The target is a polyketide cyclase/dehydrase/lipid transport protein from Pseudokineococcus, possibly a single domain of it: MRVVVEVVARRPAPVVWRHLTDWPWQSASIPLTRVLSTGPASFVGRTAVLGVGFDDPMDVVRRQDPTAGAPADGAREGVAVLAKRGSVVRGSAAVRVVPLTPGSCLVVWGEDVDVLPRRLPRALARPLDRLLAVPAWWGLRGVVVDMVRRVEAERPEPLEA
The starting binder is a nanobody of 114 residues, numbered here sequentially along the chain: QVQLQESGGGLVQAGGSLRLSCAASGSGFDFVAYGWYRQAPGKQREFVAISLTLGTDYAGSVKGRFTISRDNAKNTVYLQMNSLEPEDTAVYYCNVFTYYNQYWGQGTQVTVSA

Modelled complex:
Amino acid sequence: MRVVVEVVARRPAPVVWRHLTDWPWQSASIPLTRVLSTGPASFVGRTAVLGVGFDDPMDVVRRQDPTAGAPADGAREGVAVLAKRGSVVRGSAAVRVVPLTPGSCLVVWGEDVDVLPRRLPRALARPLDRLLAVPAWWGLRGVVVDMVRRVEAERPEPLEA
Amino acid sequence: QVQLQESGGGLVQAGGSLRLSCAASGSGFDFVAYGWYRQAPGKQREFVAISLTLGTDYAGSVKGRFTISRDNAKNTVYLQMNSLEPEDTAVYYCNVFTYYNQYWGQGTQVTVSA
């Protein structure tokens, strides 16, 4: 199952990047989930529903920080590629922060994952992935929009009209 | 490899309109967003507009005058430019976003005469 969302943030790419890649900071935007650091390039999303939960352990397998400012051909985007190694969710994720203007950027967040990869026959997995992709897209979008709004809600330097 | 083909540029009088098109080709790619940038002579390339799966965004200088739209079946983005001003004179570049990358067109010249 692959789901990709894209959201414009009204803050510079390095500012957005710093928050998004402070992995435990994400916890406040992900329902029923705490994100905990487990090492310098690893973390786990711990989700519990009605006392039943699972872990989504992730490793940062590639990281490139963005540069400040200028148009996309002159400013470097931030990229983090994550390997998901859990028994419930397995695959990869990519978080990109692409400068648009000096004060705005595009967040591109993608998940390419199998849910319950050990328990589903392949013949059932494909139809299930198609049925789940729409609600997963809306859920992921809601999380990313909330993260962006939290960054934008932090007090910036004063704007001069 | 992704190929971008821009068209629709040209010369127009101030107050006129143009419609730019950019077709993206490349088998096996899912395009998630489409954008337009422009570069006037002696200036840096600047953001104009972006089309997302839900919603659009515009630079302040073109808001209300330019409209971005897309046809996902044709992998094509459009920029409808109305009420053109001489300050809109630039080379207009489309770009497209995939899951991991972005790609740029070669540009199309738009010239707005007074």

Every structure and every binding outcome described here is computed, not measured, so each effect is a prediction.

The modelled site is a stretch of β-sheet flanked by helices. Target strand residues Val4, Glu6 and Val8 run beside Ala94, Arg96, Val98 and Leu100, with Leu106 and Gly110 close by. Helical residues Pro71 and Asp73 lie toward one side, and Trp137, Trp138 and Arg141 toward another. The surface is therefore largely greasy, with charged groups set into it.

In the starting design, binder CDR2 covers Glu6, Leu106 and the two tryptophans, and its Asp57 forms a salt bridge with target Arg10. Binder CDR3 runs along the strand around Arg96, while framework residues Tyr37, Arg45 and Phe47 reach Pro71, Asp73, Leu100 and Thr101. This design is the first incumbent.

The first variant carries L52F, in CDR2. Bottom line on L52F: much poorer predicted binding. In the incumbent, Leu52 rests against target Glu6. The model does not settle on a reliable placement for Phe52, so its new contacts cannot be read. A plausible reason is size, since the phenylalanine ring is bulkier than leucine and may not fit here. The starting design remains the incumbent.

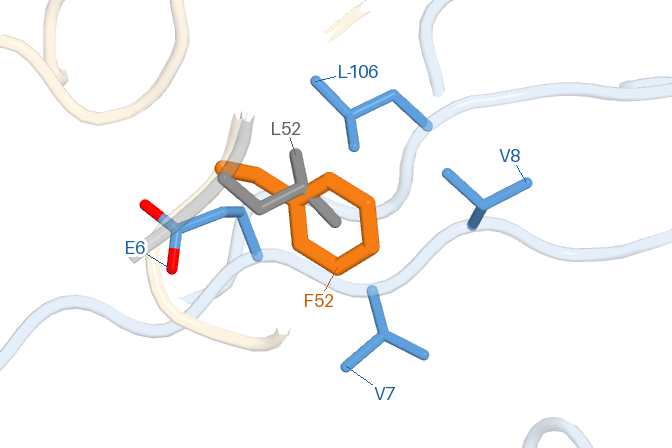
Close-up of L52F, laid onto the earlier design's pose, with the old side chain in gray, the new one in orange and target residues Glu6, Val7, Val8 and Leu106 in blue. Only one of the repeated predictions is pictured each time, with dashes for its possible hydrogen bonds; the description keeps to bonds found in a majority of the models.

The next variant carries Y100S, in CDR3. I'd call Y100S a winner for binding the target, as predicted. The ring of Tyr100 lies against target Ala94; Ser100 gives that up and has only a slight contact with Arg96. The improvement therefore comes without a richer set of contacts. Perhaps a large aromatic ring is poorly repaid at this spot, where a small polar group suffices. Y100S is carried forward.

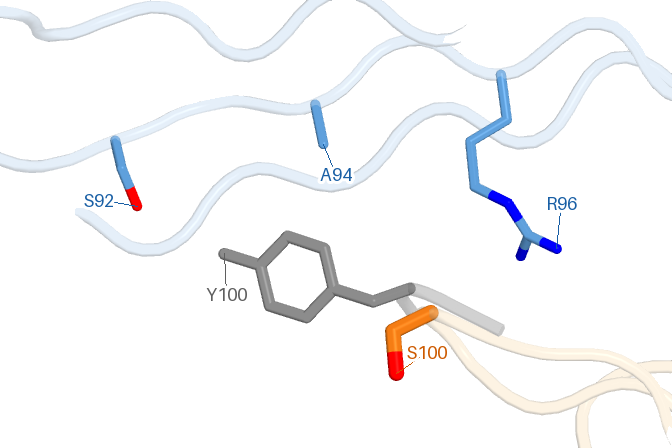
Close-up of Y100S, with target residues Ser92, Ala94 and Arg96.

L52F is now tried again, this time alongside Ser100. Benchmarked against the running best, the L52F variant is predicted to rank far lower for binding. Leu52 in this incumbent touches both Glu6 and Val8 of the target, and once more the model gives Phe52 no dependable position. The extra bulk of the ring remains the simplest inference, and the changed residue at position 100 does not relieve it. The incumbent stays as it is.

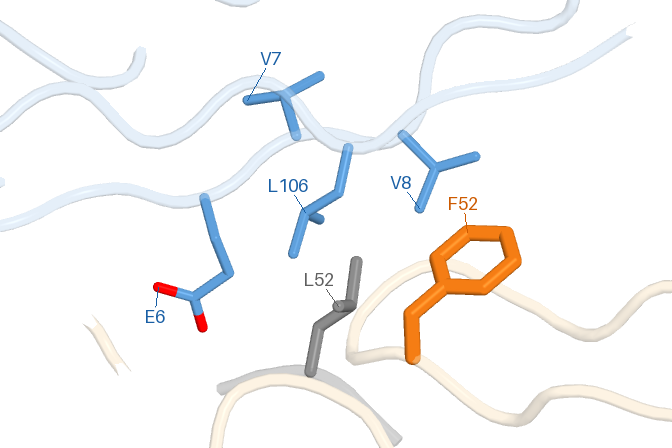
Close-up of L52F in the Ser100 background, with target residues Glu6, Val7, Val8 and Leu106.

Another variant pairs A33W in CDR1 with S100D in CDR3. The pair's engagement with the target likely fades, and by a large margin. Ala33 has a light contact with target Leu106, and Ser100 a light one with Arg96; neither replacement is placed reliably. Tryptophan is far larger than alanine, so crowding is possible, but the two changes arrive together and the loss cannot be assigned to either. Neither is kept.

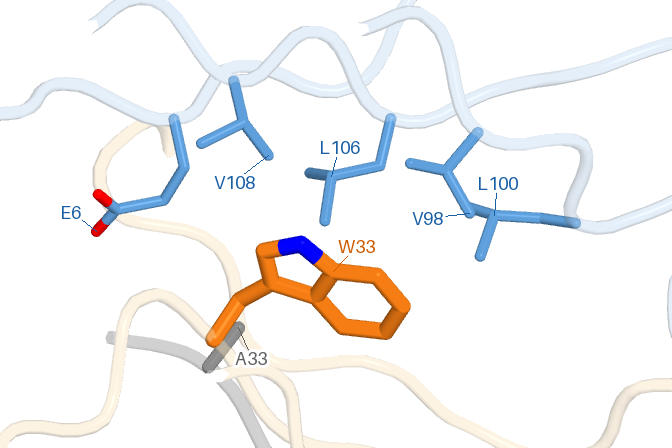
Close-up of A33W, laid onto the earlier design's pose, with target residues Glu6, Val98, Leu100, Leu106 and Val108.

The next replacement, Y99A, sits in the middle of CDR3. After Y99A, the binder is expected to show parity in affinity with the running best. Tyr99 lies against target Val4, Ala94 and Gly110, and its backbone hydrogen-bonds to Arg96. Ala99 keeps the contact with Val4 and the backbone bond but loses the other two. The ring seems to contribute little overall, perhaps because the parts that remain are enough. Tyr99 stays in the incumbent.

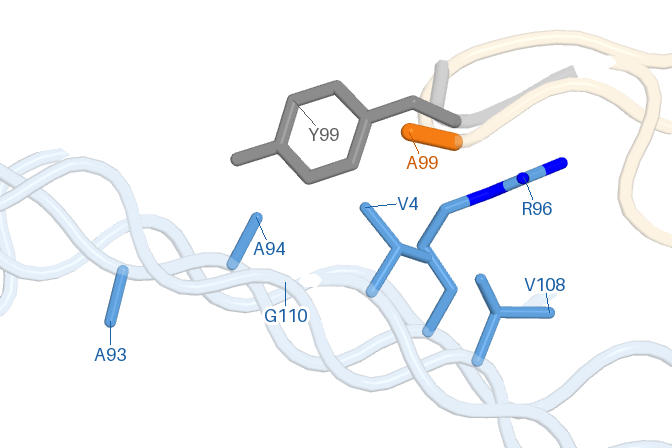
Close-up of Y99A, with target residues Val4, Ala93, Ala94, Arg96, Val108 and Gly110.

Q102S follows, near the end of CDR3. Bottom line on Q102S: improved predicted binding. Gln102 makes only loose contact with target Glu77, Arg96 and Val98, whereas Ser102 forms a hydrogen bond to Arg96. In exchange, the backbone hydrogen bond from Tyr99 to Arg96 disappears. A short polar side chain may suit this place better than a long, flexible one. Q102S joins Y100S in the incumbent.

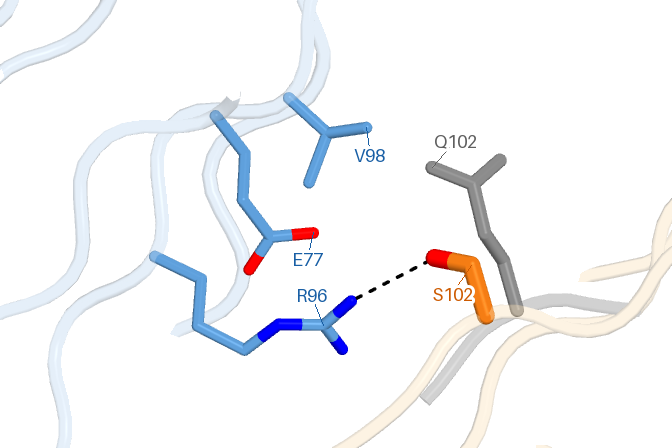
Close-up of Q102S, with target residues Glu77, Arg96 and Val98.

The next variant carries T98S, also in CDR3. I'd call T98S neutral for binding the target, on the model's prediction. The backbone of residue 98 hydrogen-bonds to target Arg96 before and after, and Tyr99 picks up a contact with Arg2. Since the main interaction belongs to the backbone, losing threonine's methyl group plausibly matters little. The incumbent keeps Thr98.

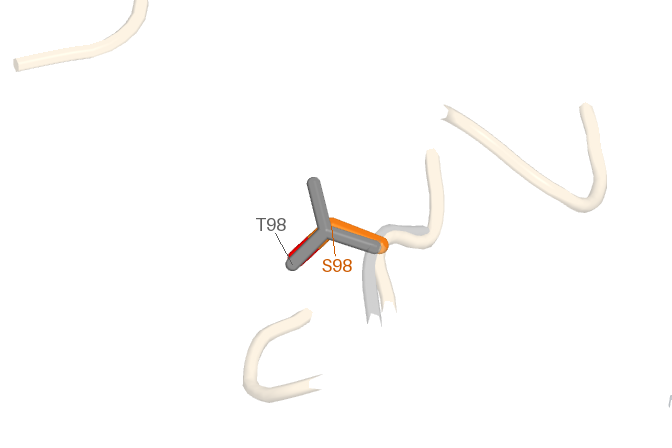
Close-up of T98S, with no target residue near enough to be drawn.

A33V returns to CDR1 with a single, modest enlargement. Benchmarked against the running best, the A33V variant is predicted to rank lower for binding. Ala33 only brushes target Glu6 and Leu106; Val33 presses against both. Around it, Leu52 gains Leu106, while Tyr99 and Ser102 gain hydrogen bonds to Arg96 and Glu77 respectively. However, Val32 loses Val4, Ile50 loses Leu106 and Leu52 loses Glu6. The added size may push neighbouring residues out of good positions. Ala33 is retained.

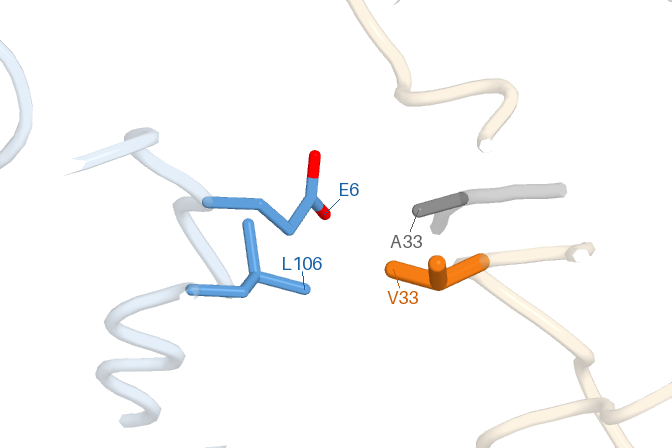
Close-up of A33V, with target residues Glu6 and Leu106.

Y99E places an acid at the centre of CDR3. The Y99E variant's engagement with the target likely fades sharply. Glu99 gains a salt bridge with target Arg2 and a backbone hydrogen bond to Arg96, and it still touches Val4. It loses Ala94 and Gly110, and the backbone bond from Asn101 to Arg96 also goes. Y99A gives up the same two contacts at no predicted cost, so the likelier problem is the negative charge beside a greasy surface. The incumbent is unchanged.

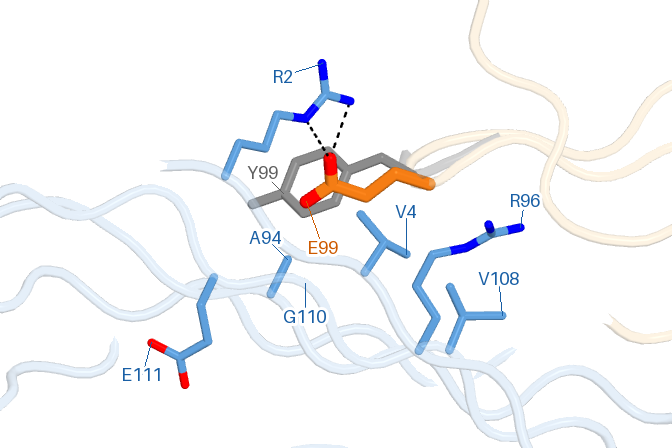
Close-up of Y99E, with target residues Arg2, Val4, Ala94, Arg96, Val108, Gly110 and Glu111.

Two CDR3 replacements come together next, T98N and N101L. After T98N with N101L, the binder is predicted to show a loss in affinity relative to the running best. Both positions hydrogen-bond to target Arg96 through their backbones, and both bonds survive. The listed contacts thus leave the decline unexplained, and nothing here separates the effect of the asparagine from that of the leucine. Both original residues stay.

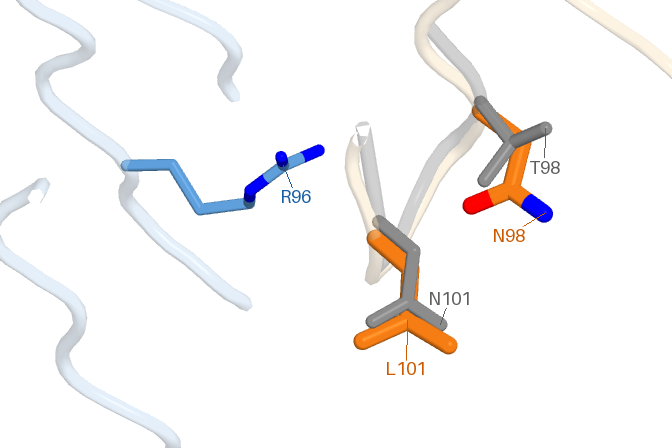
Close-up of T98N and N101L, with target residue Arg96.

F97L trims an aromatic side chain at the start of CDR3. Bottom line on F97L: predicted binding unaffected. Phe97 lies against target Val98 and Leu106; Leu97 only grazes Arg96, Leu106 and Val108. Elsewhere, Leu52 gains Leu106 and Tyr99 gains Arg2 and a backbone bond to Arg96, while Gln44 loses its hydrogen bond to Asp73, Ile50 loses Leu106 and Leu52 loses Val8. These gains and losses may roughly cancel, with leucine still greasy enough for the site. Phe97 remains.

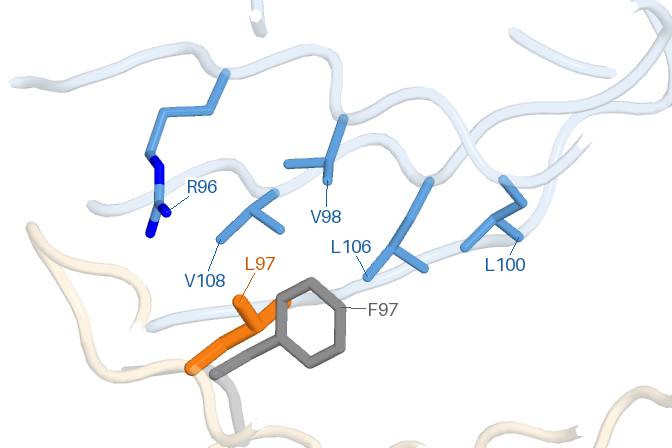
Close-up of F97L, with target residues Arg96, Val98, Leu100, Leu106 and Val108.

N101Y tests a much larger side chain farther along CDR3. I'd call N101Y neutral for binding the target, again as a prediction. Asn101 and Tyr101 make the same backbone hydrogen bond to target Arg96, and no side-chain contact is seen for either. The side chain is probably of little consequence here as long as the backbone bond holds. Asn101 stays in the incumbent.

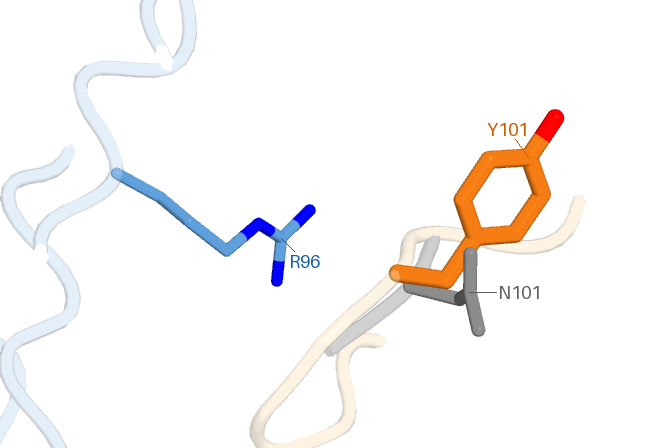
Close-up of N101Y, with target residue Arg96.

I50E puts a charge into CDR2. Benchmarked against the running best, the I50E variant is predicted to rank far lower for binding. Ile50 lies against target Leu106, a greasy pairing. Glu50 has no reliably modelled position, but a negative charge is a poor substitute for a hydrophobic side chain next to leucine, which is the likely reason. Ile50 is kept.

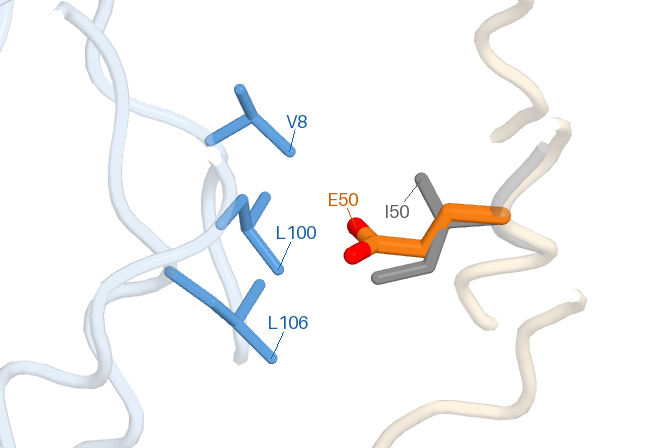
Close-up of I50E, laid onto the earlier design's pose, with target residues Val8, Leu100 and Leu106.

The same CDR2 position changes again in a variant that joins I50Y to S100E in CDR3. The pair's engagement with the target likely fades, once more by a large margin. Ile50's contact with target Leu106 and Ser100's faint touch on Arg96 are both replaced by side chains the model cannot place with confidence. Tyrosine is bulkier than isoleucine and glutamate brings a charge; either could be at fault, or both. The incumbent stands.

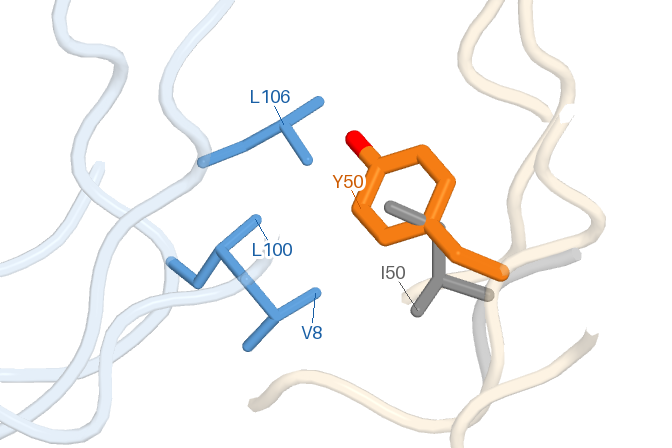
Close-up of I50Y, with target residues Val8, Leu100 and Leu106.

T53M in CDR2 is combined with T98L in CDR3. After T53M with T98L, the binder is predicted to show a large loss in affinity relative to the running best. Thr53 hydrogen-bonds to target Glu6 through both side chain and backbone, and touches Trp137. Met53 keeps the backbone bond and the tryptophan but cannot replace the side-chain bond. Leu98 retains its backbone bond to Arg96. The missing bond to Glu6 is a reasonable suspect, though T98L may share the blame. Neither replacement is adopted.

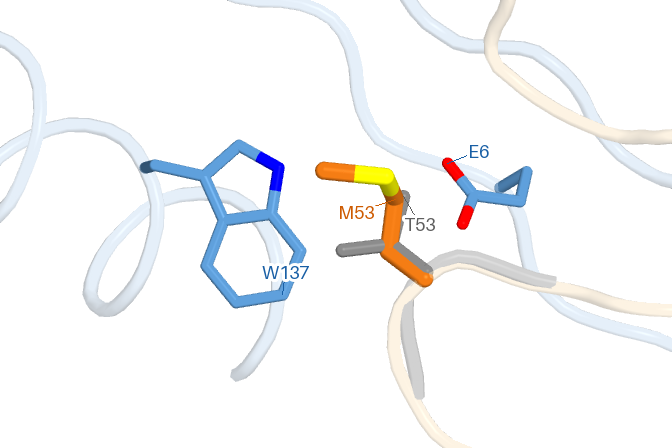
Close-up of T53M, with target residues Glu6 and Trp137.

D30P in CDR1 is paired with L54I in CDR2. Bottom line on D30P with L54I: improved predicted binding. Residue 30 has no steady contact with the target in either form. Residue 54 touches target Trp137, Trp138 and Arg141 both before and after, as one greasy side chain gives way to another of equal size. The contacts do not explain the gain, and the two contributions cannot be separated. Both replacements are carried forward.

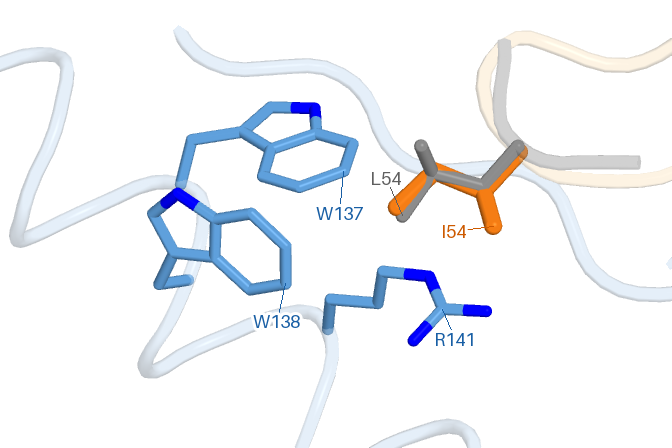
Close-up of L54I, with target residues Trp137, Trp138 and Arg141.

The best design overall is therefore the last incumbent, which carries D30P, L54I, Y100S and Q102S and is predicted to bind far better than the starting nanobody: QVQLQESGGGLVQAGGSLRLSCAASGSGFPFVAYGWYRQAPGKQREFVAISLTIGTDYAGSVKGRFTISRDNAKNTVYLQMNSLEPEDTAVYYCNVFTYSNSYWGQGTQVTVSA

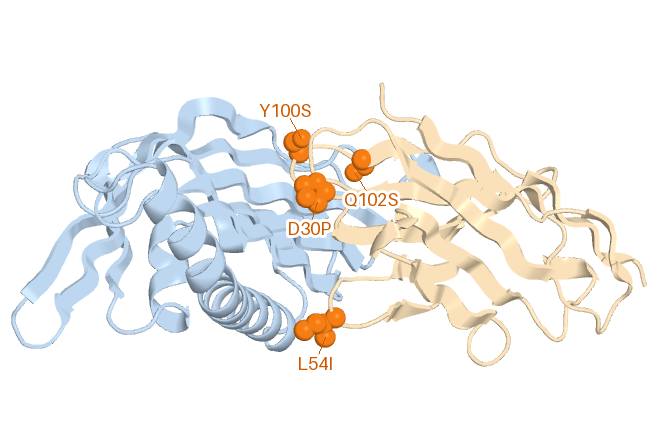
The whole final complex, with the target in pale blue, the binder in pale orange, and the changed side chains at positions 30, 54, 100 and 102 as orange spheres.

For this target, the predictions favor a greasy, closely fitted CDR2. Position 50 wants a hydrophobic side chain such as isoleucine against Leu106; glutamate is strongly disfavored, and tyrosine fails in company with S100E. Position 52 wants leucine beside Glu6 and Val8, not phenylalanine. Threonine at 53 suits Glu6, although its one replacement is tested only alongside T98L. At 54, leucine or isoleucine can cover the tryptophans; the gain seen with isoleucine may belong partly or wholly to D30P. Nearby in CDR1, position 33 is best left as alanine, since even valine is predicted to cost binding.

In CDR3, the backbone bonds to Arg96 at 98 and 101 recur, yet keeping them does not guarantee a good result. Serine at 98 and tyrosine at 101 are tolerated singly, while the other changes there appear only in losing pairs. Position 97 accepts phenylalanine or leucine, and 99 accepts tyrosine or alanine but not glutamate. Serine is favored over tyrosine at 100 and over glutamine at 102; acids at 100 are never tested alone.

Around this core, the final model also shows Asp57 paired with Arg10, Gln44 bonded to Asp73, and Tyr37 and Trp104 resting against Pro71. None of these is varied, so they are sensible to keep rather than proven necessary. Above all, the predictions advise against extra bulk at 33 and 52, and against negative charge at 50 and 99.